# Editing an antibody against an epimerase/dehydratase family protein

Our target was an NAD-dependent epimerase/dehydratase family protein.

Target sequence: MEEQDIVYANLGPSPMAEMAKAVVKAAEKSNVRRLIWVATIGIYEEEPKAAIPEMRLQGGMMDDPNSYIGDEPLGADIIEASSIISTIIRPNLLTNDGQSDYVINARTDQVEVAEVSRGNVAHFISQLILQPEQYQNDSVAITNL

Starting antibody Fv, with VH and VL each numbered sequentially: VH: EVQLQQSGAELVKPGASVKLSCTASGFSIARLAIHWVKQRPEQGLEWIGRIDPIIDFEKYDPKFQGKATITADTSSNSAYLQLSSLTSEDTAVYYCSRNGRKGSLVYWGQGTLVTVSA VL: DIQMTQSPSSLSASLGGKVTITCKASQDIYKNVAWYQHKPGKGPRLLIHYTSKLQPGIPSRFSGSGSGRDYSFSISNLEPEDIATYYCLQYYSDATFGGGTKLEIK

Every structure and binding effect you will meet here was computed, and none was measured.

## 1. VH N99M/R101K

The VH N99M/R101K change was predicted to help binding. VH Asn99 had only grazed target Ser83, whereas the longer methionine packed against it. VH Arg101 had formed a salt bridge with target Asp77, and lysine gave that up, just brushing target Glu80 and Asn137. Meanwhile, VH Arg50 gained a hydrogen bond to target Ser83, and VH Lys102 stopped packing on target Asn137. The closer fit around the serine may have outweighed the losses, though we could credit neither edit alone. This became the working design.

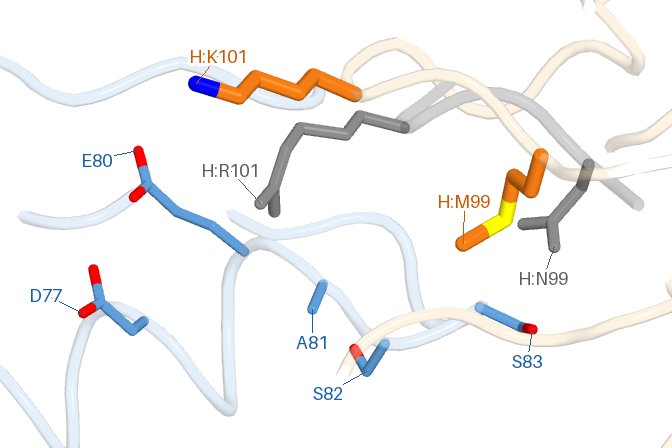
VH N99M/R101K, with old side chains gray, new ones orange, and target residues including Asp77, Glu80 and Ser83 blue. Here and below, any dashes link polar atoms that lie close in one sampled model; the text counts only contacts that most of the models share.

## 2. VH A30T/D52E and VL V33L

Predicted binding under VH A30T/D52E and VL V33L was preserved. VH Glu52, one carbon longer than aspartate, reached a hydrogen bond with target Ser83 but stayed near the like charge of target Glu28. VH Lys102 lost a backbone hydrogen bond to target Asn137. The other two positions made no steady contact before or after. We kept none of these edits.

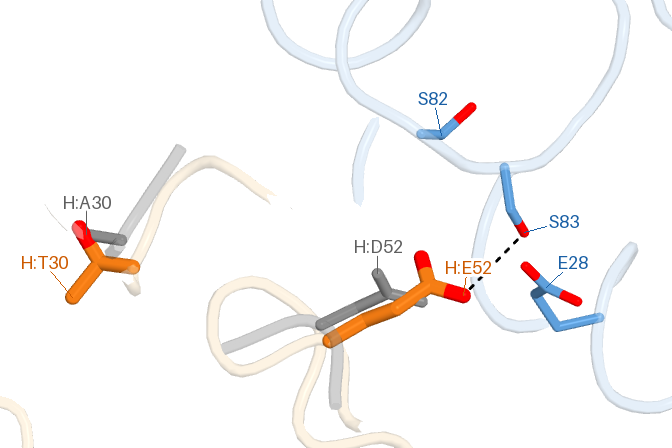
VH A30T/D52E with target Glu28, Ser82 and Ser83.

## 3. VH R50F and VL Y30K

With VH R50F and VL Y30K, the binder was expected to bind far less avidly. VH Arg50 had formed a salt bridge to target Glu28 and a hydrogen bond to Ser83, neither possible for a phenyl ring. VL Tyr30 had rested against target Gln4 and Glu133. The variant could not be placed reliably on the target, so we had no new contacts to read, and it was dropped.

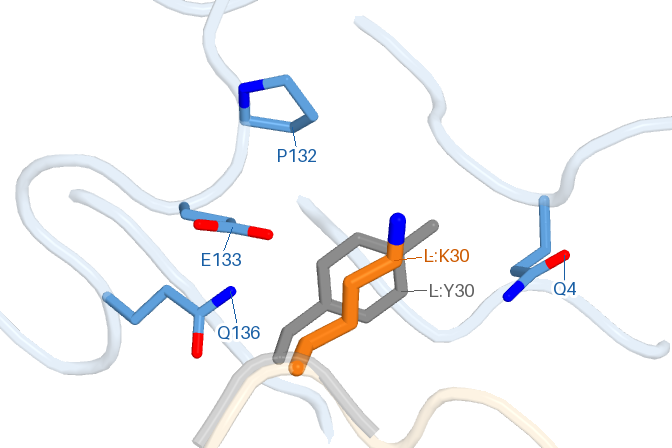
VL Y30K with target Gln4, Pro132, Glu133 and Gln136.

## 4. VH K102M and VL Y30N

The change to VH K102M and VL Y30N hurt predicted binding badly and was discarded. Methionine lacked the amine through which VH Lys102 had bonded to the backbone of target Asn137, and asparagine offered much less packing surface than VL Tyr30. No dependable complex emerged, although a second failure involving that tyrosine made its loss a suspect.

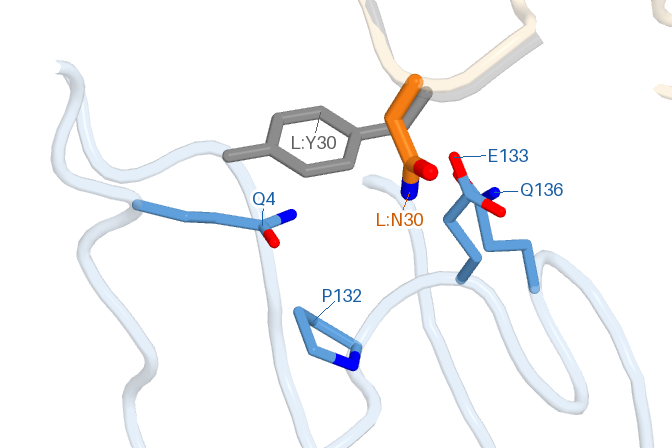
VL Y30N, laid onto the working design's pose, with target Gln4, Pro132, Glu133 and Gln136.

## 5. VH D56V and VL Y30L

Modelled binding under VH D56V and VL Y30L held steady, and the working design stood. Both positions kept their backbone hydrogen bonds, VH Val56 to target Lys25 and VL Leu30 to target Gln136. Leucine packed on target Pro132 in place of Gln4 and Glu133, while VL Tyr92 also lost its packing on target Gln4. So a sizeable hydrophobic side chain seemed sufficient at VL position 30, even without a ring.

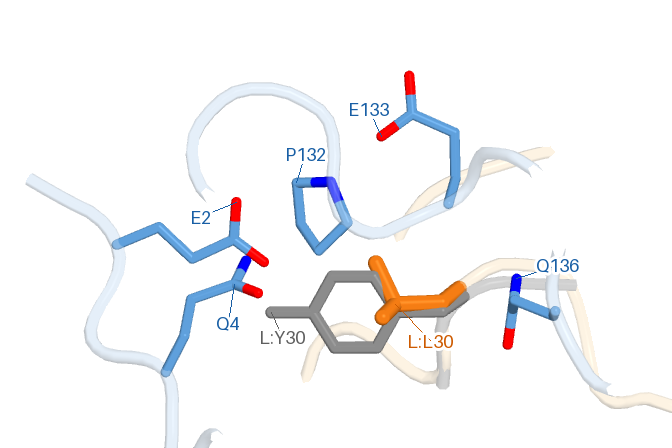
VL Y30L with target Gln4, Pro132, Glu133 and Gln136.

## 6. VH K102G and VL S93G

With VH K102G and VL S93G, the binder was predicted to bind much as before. VH position 102 lost its hydrogen bonds to target Asn137, and VL position 93 now only skimmed target Arg33. Also gone were VH Arg31's salt bridge to target Asp77 and the packing of VL Tyr30 and Tyr92 on target Gln4. Those contacts looked dispensable, but the edits were not carried forward.

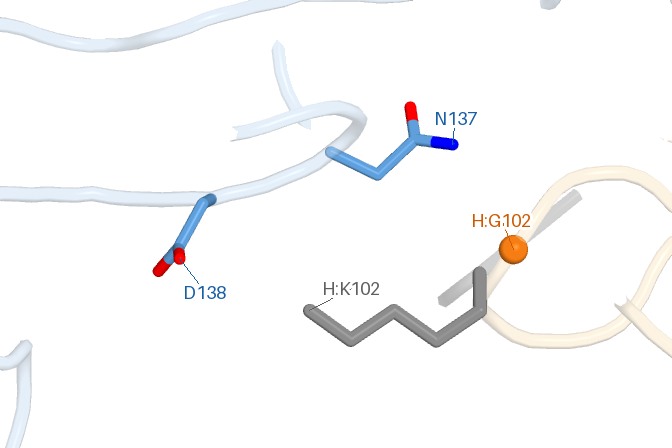
VH K102G with target Asn137 and Asp138.

## 7. VH L32F/D52G/D56T

The VH L32F/D52G/D56T change was computed to hurt binding severely and was set aside. VH Leu32 had packed on target Ala81, VH Asp52 had sat near target Glu28, and VH Asp56 had bonded through its backbone to target Lys25. Phenylalanine might have crowded the target helix, or glycine loosened CDR-H2, but without a trustworthy pose these remained guesses.

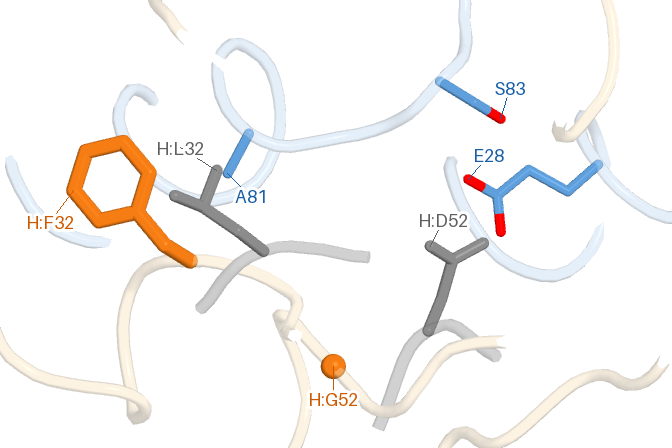
VH L32F/D52G with target Glu28, Ala81 and Ser83.

## 8. VH R50N/D56H

Predicted binding under VH R50N/D56H was greatly impaired, with no convincing complex, and we kept the working design. Asparagine, short and neutral, could not reproduce VH Arg50's salt bridge to target Glu28. Because VH position 56 had bonded to target Lys25 through its backbone and had tolerated valine, losing the arginine seemed the likelier cause.

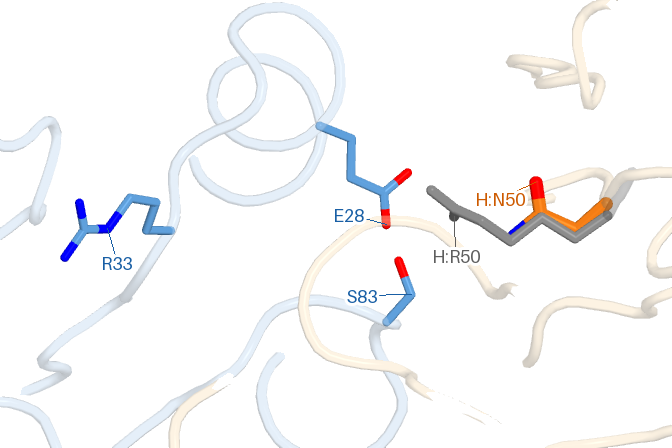
VH R50N with target Glu28, Arg33 and Ser83.

## 9. VH D52E/G103K

With VH D52E/G103K, the binder was expected to bind more avidly. VH Gly103 had made no steady contact. Lysine now hydrogen-bonded to the backbone of target Glu80 and Ser82 and packed on Ser83 and Asn137, its amine plausibly suiting the carbonyls exposed at a helix end. VH Glu52 again bonded to target Ser83, VH Arg50 packed on that serine, and VL Lys31 packed on target Glu133.

Recall that variant 2 included D52E without a gain, which pointed to the lysine, alone or in partnership. Both edits entered the working design.

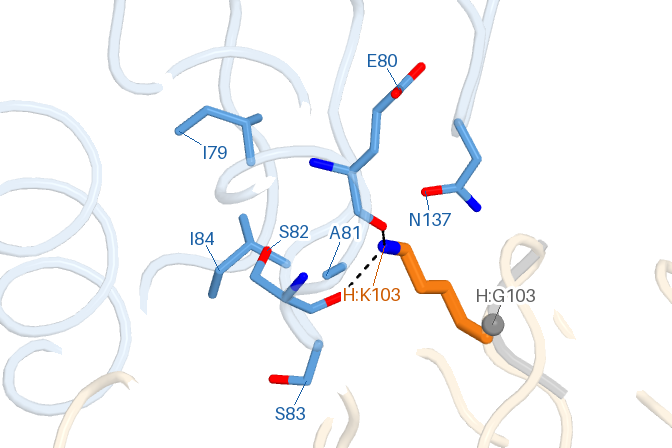
VH G103K with target Glu80, Ser82, Ser83 and Asn137.

## 10. VH I54V/I55V

The VH I54V/I55V change was neutral for predicted binding and was not retained. VH position 54 shifted its packing from target Lys21 to Ile78. VH Val55 still lay against target Lys21 and Val24 but lost the packing and backbone hydrogen bond to Lys25. This helical surface apparently accepted slightly smaller hydrophobic groups.

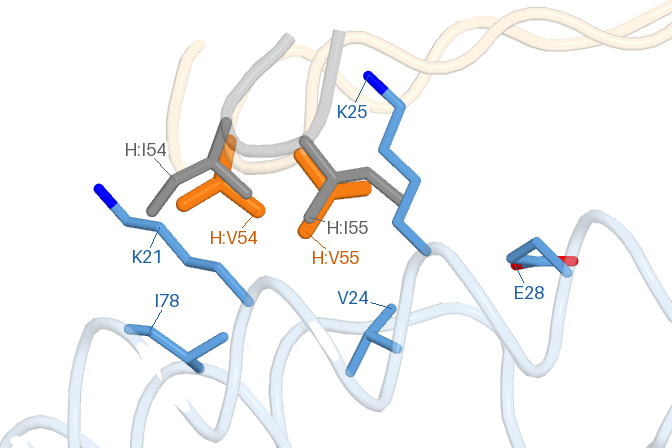
VH I54V/I55V with target Lys21, Val24, Lys25 and Ile78.

## 11. VH R31L/K102Y/S104N

Computed binding under VH R31L/K102Y/S104N was preserved. VH Arg31 had grazed target Ala81, whereas leucine packed on target Ile69, and VH Met99 gained packing on target Ser82. Against that, VH Tyr102 lost lysine's hydrogen bond to target Asn137. VH position 104 still made no steady contact. Gains and losses may have cancelled, and the working design stayed.

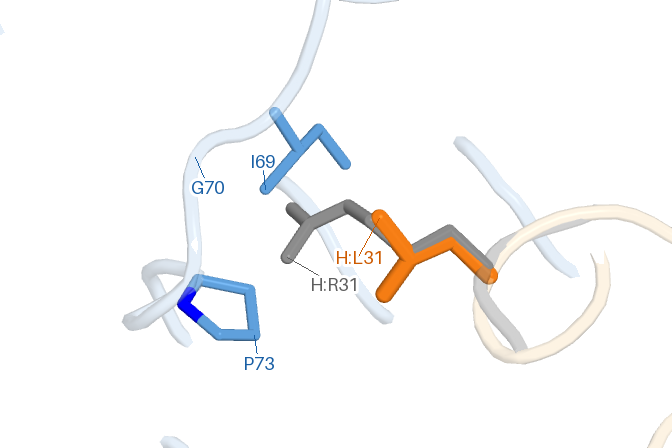
VH R31L, with the old binder laid onto the new pose, beside target Ile69, Gly70 and Pro73.

## 12. VH F57Y and VL S93Y

With VH F57Y and VL S93Y, the binder was modelled as binding about as before. VH Tyr57 kept its packing on target Glu28 and added a hydrogen bond to that residue's backbone. VL Tyr93 packed on target Arg33, as serine had, and VH Lys103 picked up target Ile85. But like charges drew together, VH Lys59 with target Arg33 and VL Asp94 with target Glu28, perhaps offsetting the gains. Neither edit was kept.

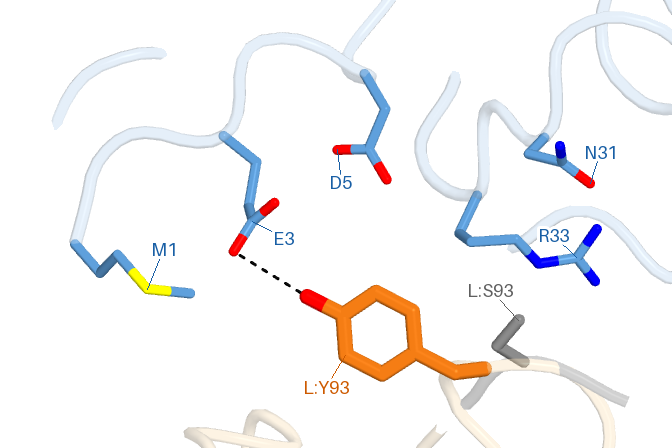
VL S93Y with target Asp5, Asn31 and Arg33.

## 13. VH I55K/K103T

The VH I55K/K103T change sharply weakened predicted binding and was rejected. We had no reliable pose, but two plausible causes. VH Ile55 had packed among target Lys21, Val24 and Lys25, where another lysine could be repelled. And threonine was probably too short to replace VH Lys103's bonds to the backbone of target Glu80 and Ser82.

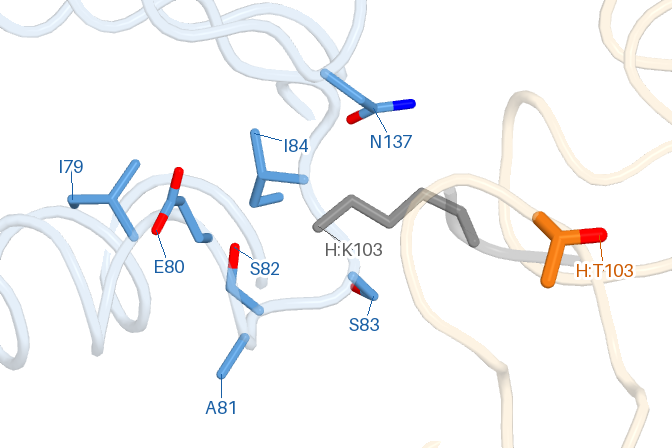
VH K103T, laid onto the working design's pose, with target Glu80, Ser82, Ser83 and Asn137.

## 14. VH E52T/I55D

Modelled binding under VH E52T/I55D was heavily impaired, so the working design stood. VH Thr52 packed on target Ala81 but lost the hydrogen bond to Ser83. VH Asp55 gave up isoleucine's packing and its backbone bond to target Lys25, merely brushing target Lys21, Val24 and Ile78. VL Tyr30 also lost target Glu133. VH Ile54 gained packing on target Ile78 and VH Arg50 escaped the like charge of target Arg33, without compensating. Despite the nearby lysines, VH position 55 seemed to need hydrophobic surface more than an opposite charge.

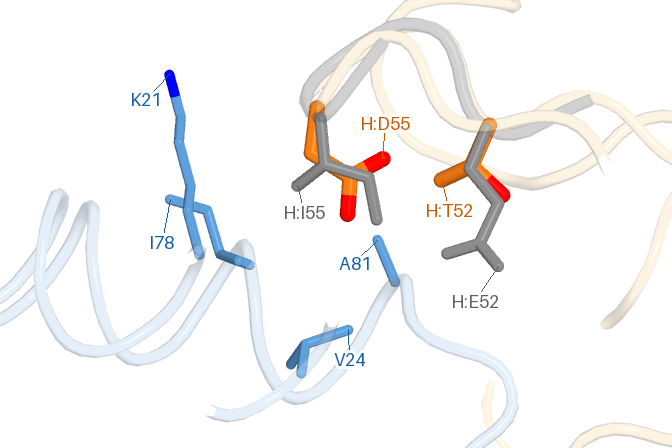
VH E52T/I55D, with the old binder laid onto the new pose, beside target Lys21, Val24, Ile78 and Ala81.

## 15. VH G100T/V106A and VL V33L

With VH G100T/V106A and VL V33L, the binder was predicted to bind more avidly. None of these positions touched the target steadily before or after, so contacts did not explain the gain. Perhaps the edits settled the shape of CDR-H3. All three joined the working design.

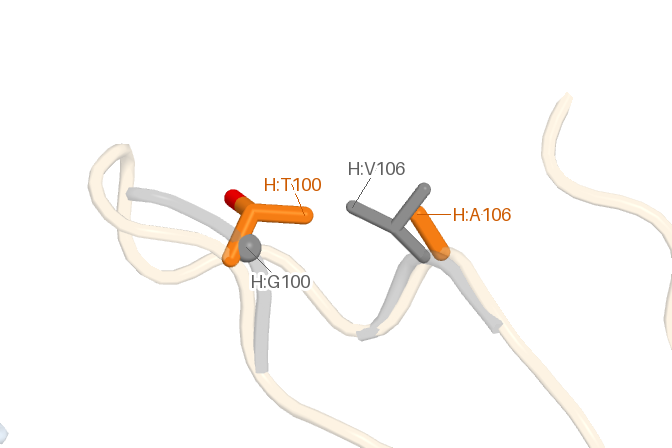
VH G100T/V106A, with no target residue close enough to draw.

## 16. VH D56P/F57Y and VL N32K

The change to VH D56P/F57Y and VL N32K was computed to hurt binding badly, gave no credible pose, and was dropped. Proline may have distorted the VH backbone that bonded to target Lys25, or lysine may have broken VL Asn32's hydrogen bond to target Gln136. VH Tyr57, tolerated against target Glu28 in variant 12, was less suspect.

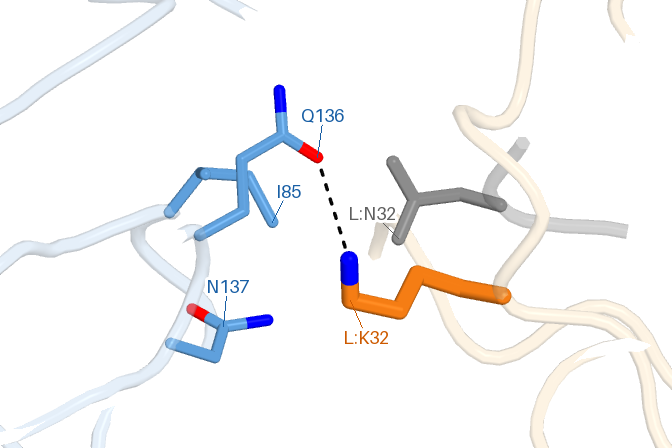
VL N32K with target Ile85, Gln136 and Asn137.

## 17. VH A30T/R31I

Predicted binding under VH A30T/R31I was essentially unchanged. VH position 30 still made no lasting contact. VH Arg31 had lightly touched target Asp77 and Ala81, and isoleucine grazed only the latter, so little seemed at stake here. The edits were left behind.

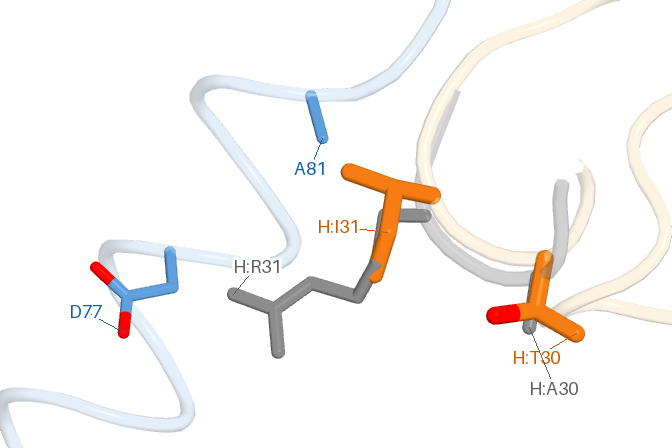
VH A30T/R31I with target Asp77 and Ala81.

## What this target wanted

The best design carried VH D52E/N99M/G100T/R101K/G103K/V106A and VL V33L. It was predicted to bind far better than the start, with a confidently modelled interface.

Final sequence: VH: EVQLQQSGAELVKPGASVKLSCTASGFSIARLAIHWVKQRPEQGLEWIGRIEPIIDFEKYDPKFQGKATITADTSSNSAYLQLSSLTSEDTAVYYCSRMTKKKSLAYWGQGTLVTVSA VL: DIQMTQSPSSLSASLGGKVTITCKASQDIYKNLAWYQHKPGKGPRLLIHYTSKLQPGIPSRFSGSGSGRDYSFSISNLEPEDIATYYCLQYYSDATFGGGTKLEIK

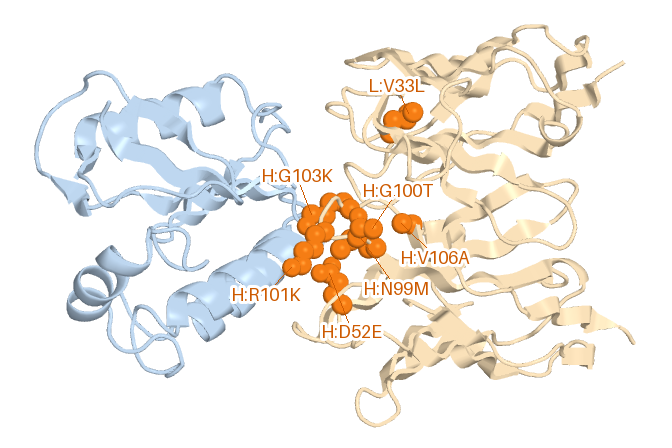
The final complex, with the target pale blue, the binder pale orange, and side chains that differ from the start as orange spheres.

So what should you take away? The predictions favored surrounding target Ser83 with long side chains: VH Met99 for packing, VH Glu52 for hydrogen bonding, VH Lys103 to reach the backbone of target Glu80, Ser82 and Ile84, and VH Arg50, which also paired with target Glu28. They favored aliphatic residues at VH positions 54 and 55 against target Lys21 and Val24, and a ring at VH position 57. VL position 30 suited tyrosine or leucine, while VL Asn32 and Tyr50 bonded to target Gln136 and VL Tyr92 packed on target Arg33 and Ile85. VH positions 31 and 102 and VL position 93 were more forgiving.

The predictions argued against replacing VH Arg50, charging VH position 55, putting glycine or threonine at VH position 52, shortening VH Lys103, or placing lysine or asparagine at VL position 30. VH Phe32, VH Pro56 and VL Lys32 also deserved caution. Each of those warnings came from combined edits, so each remained an inference.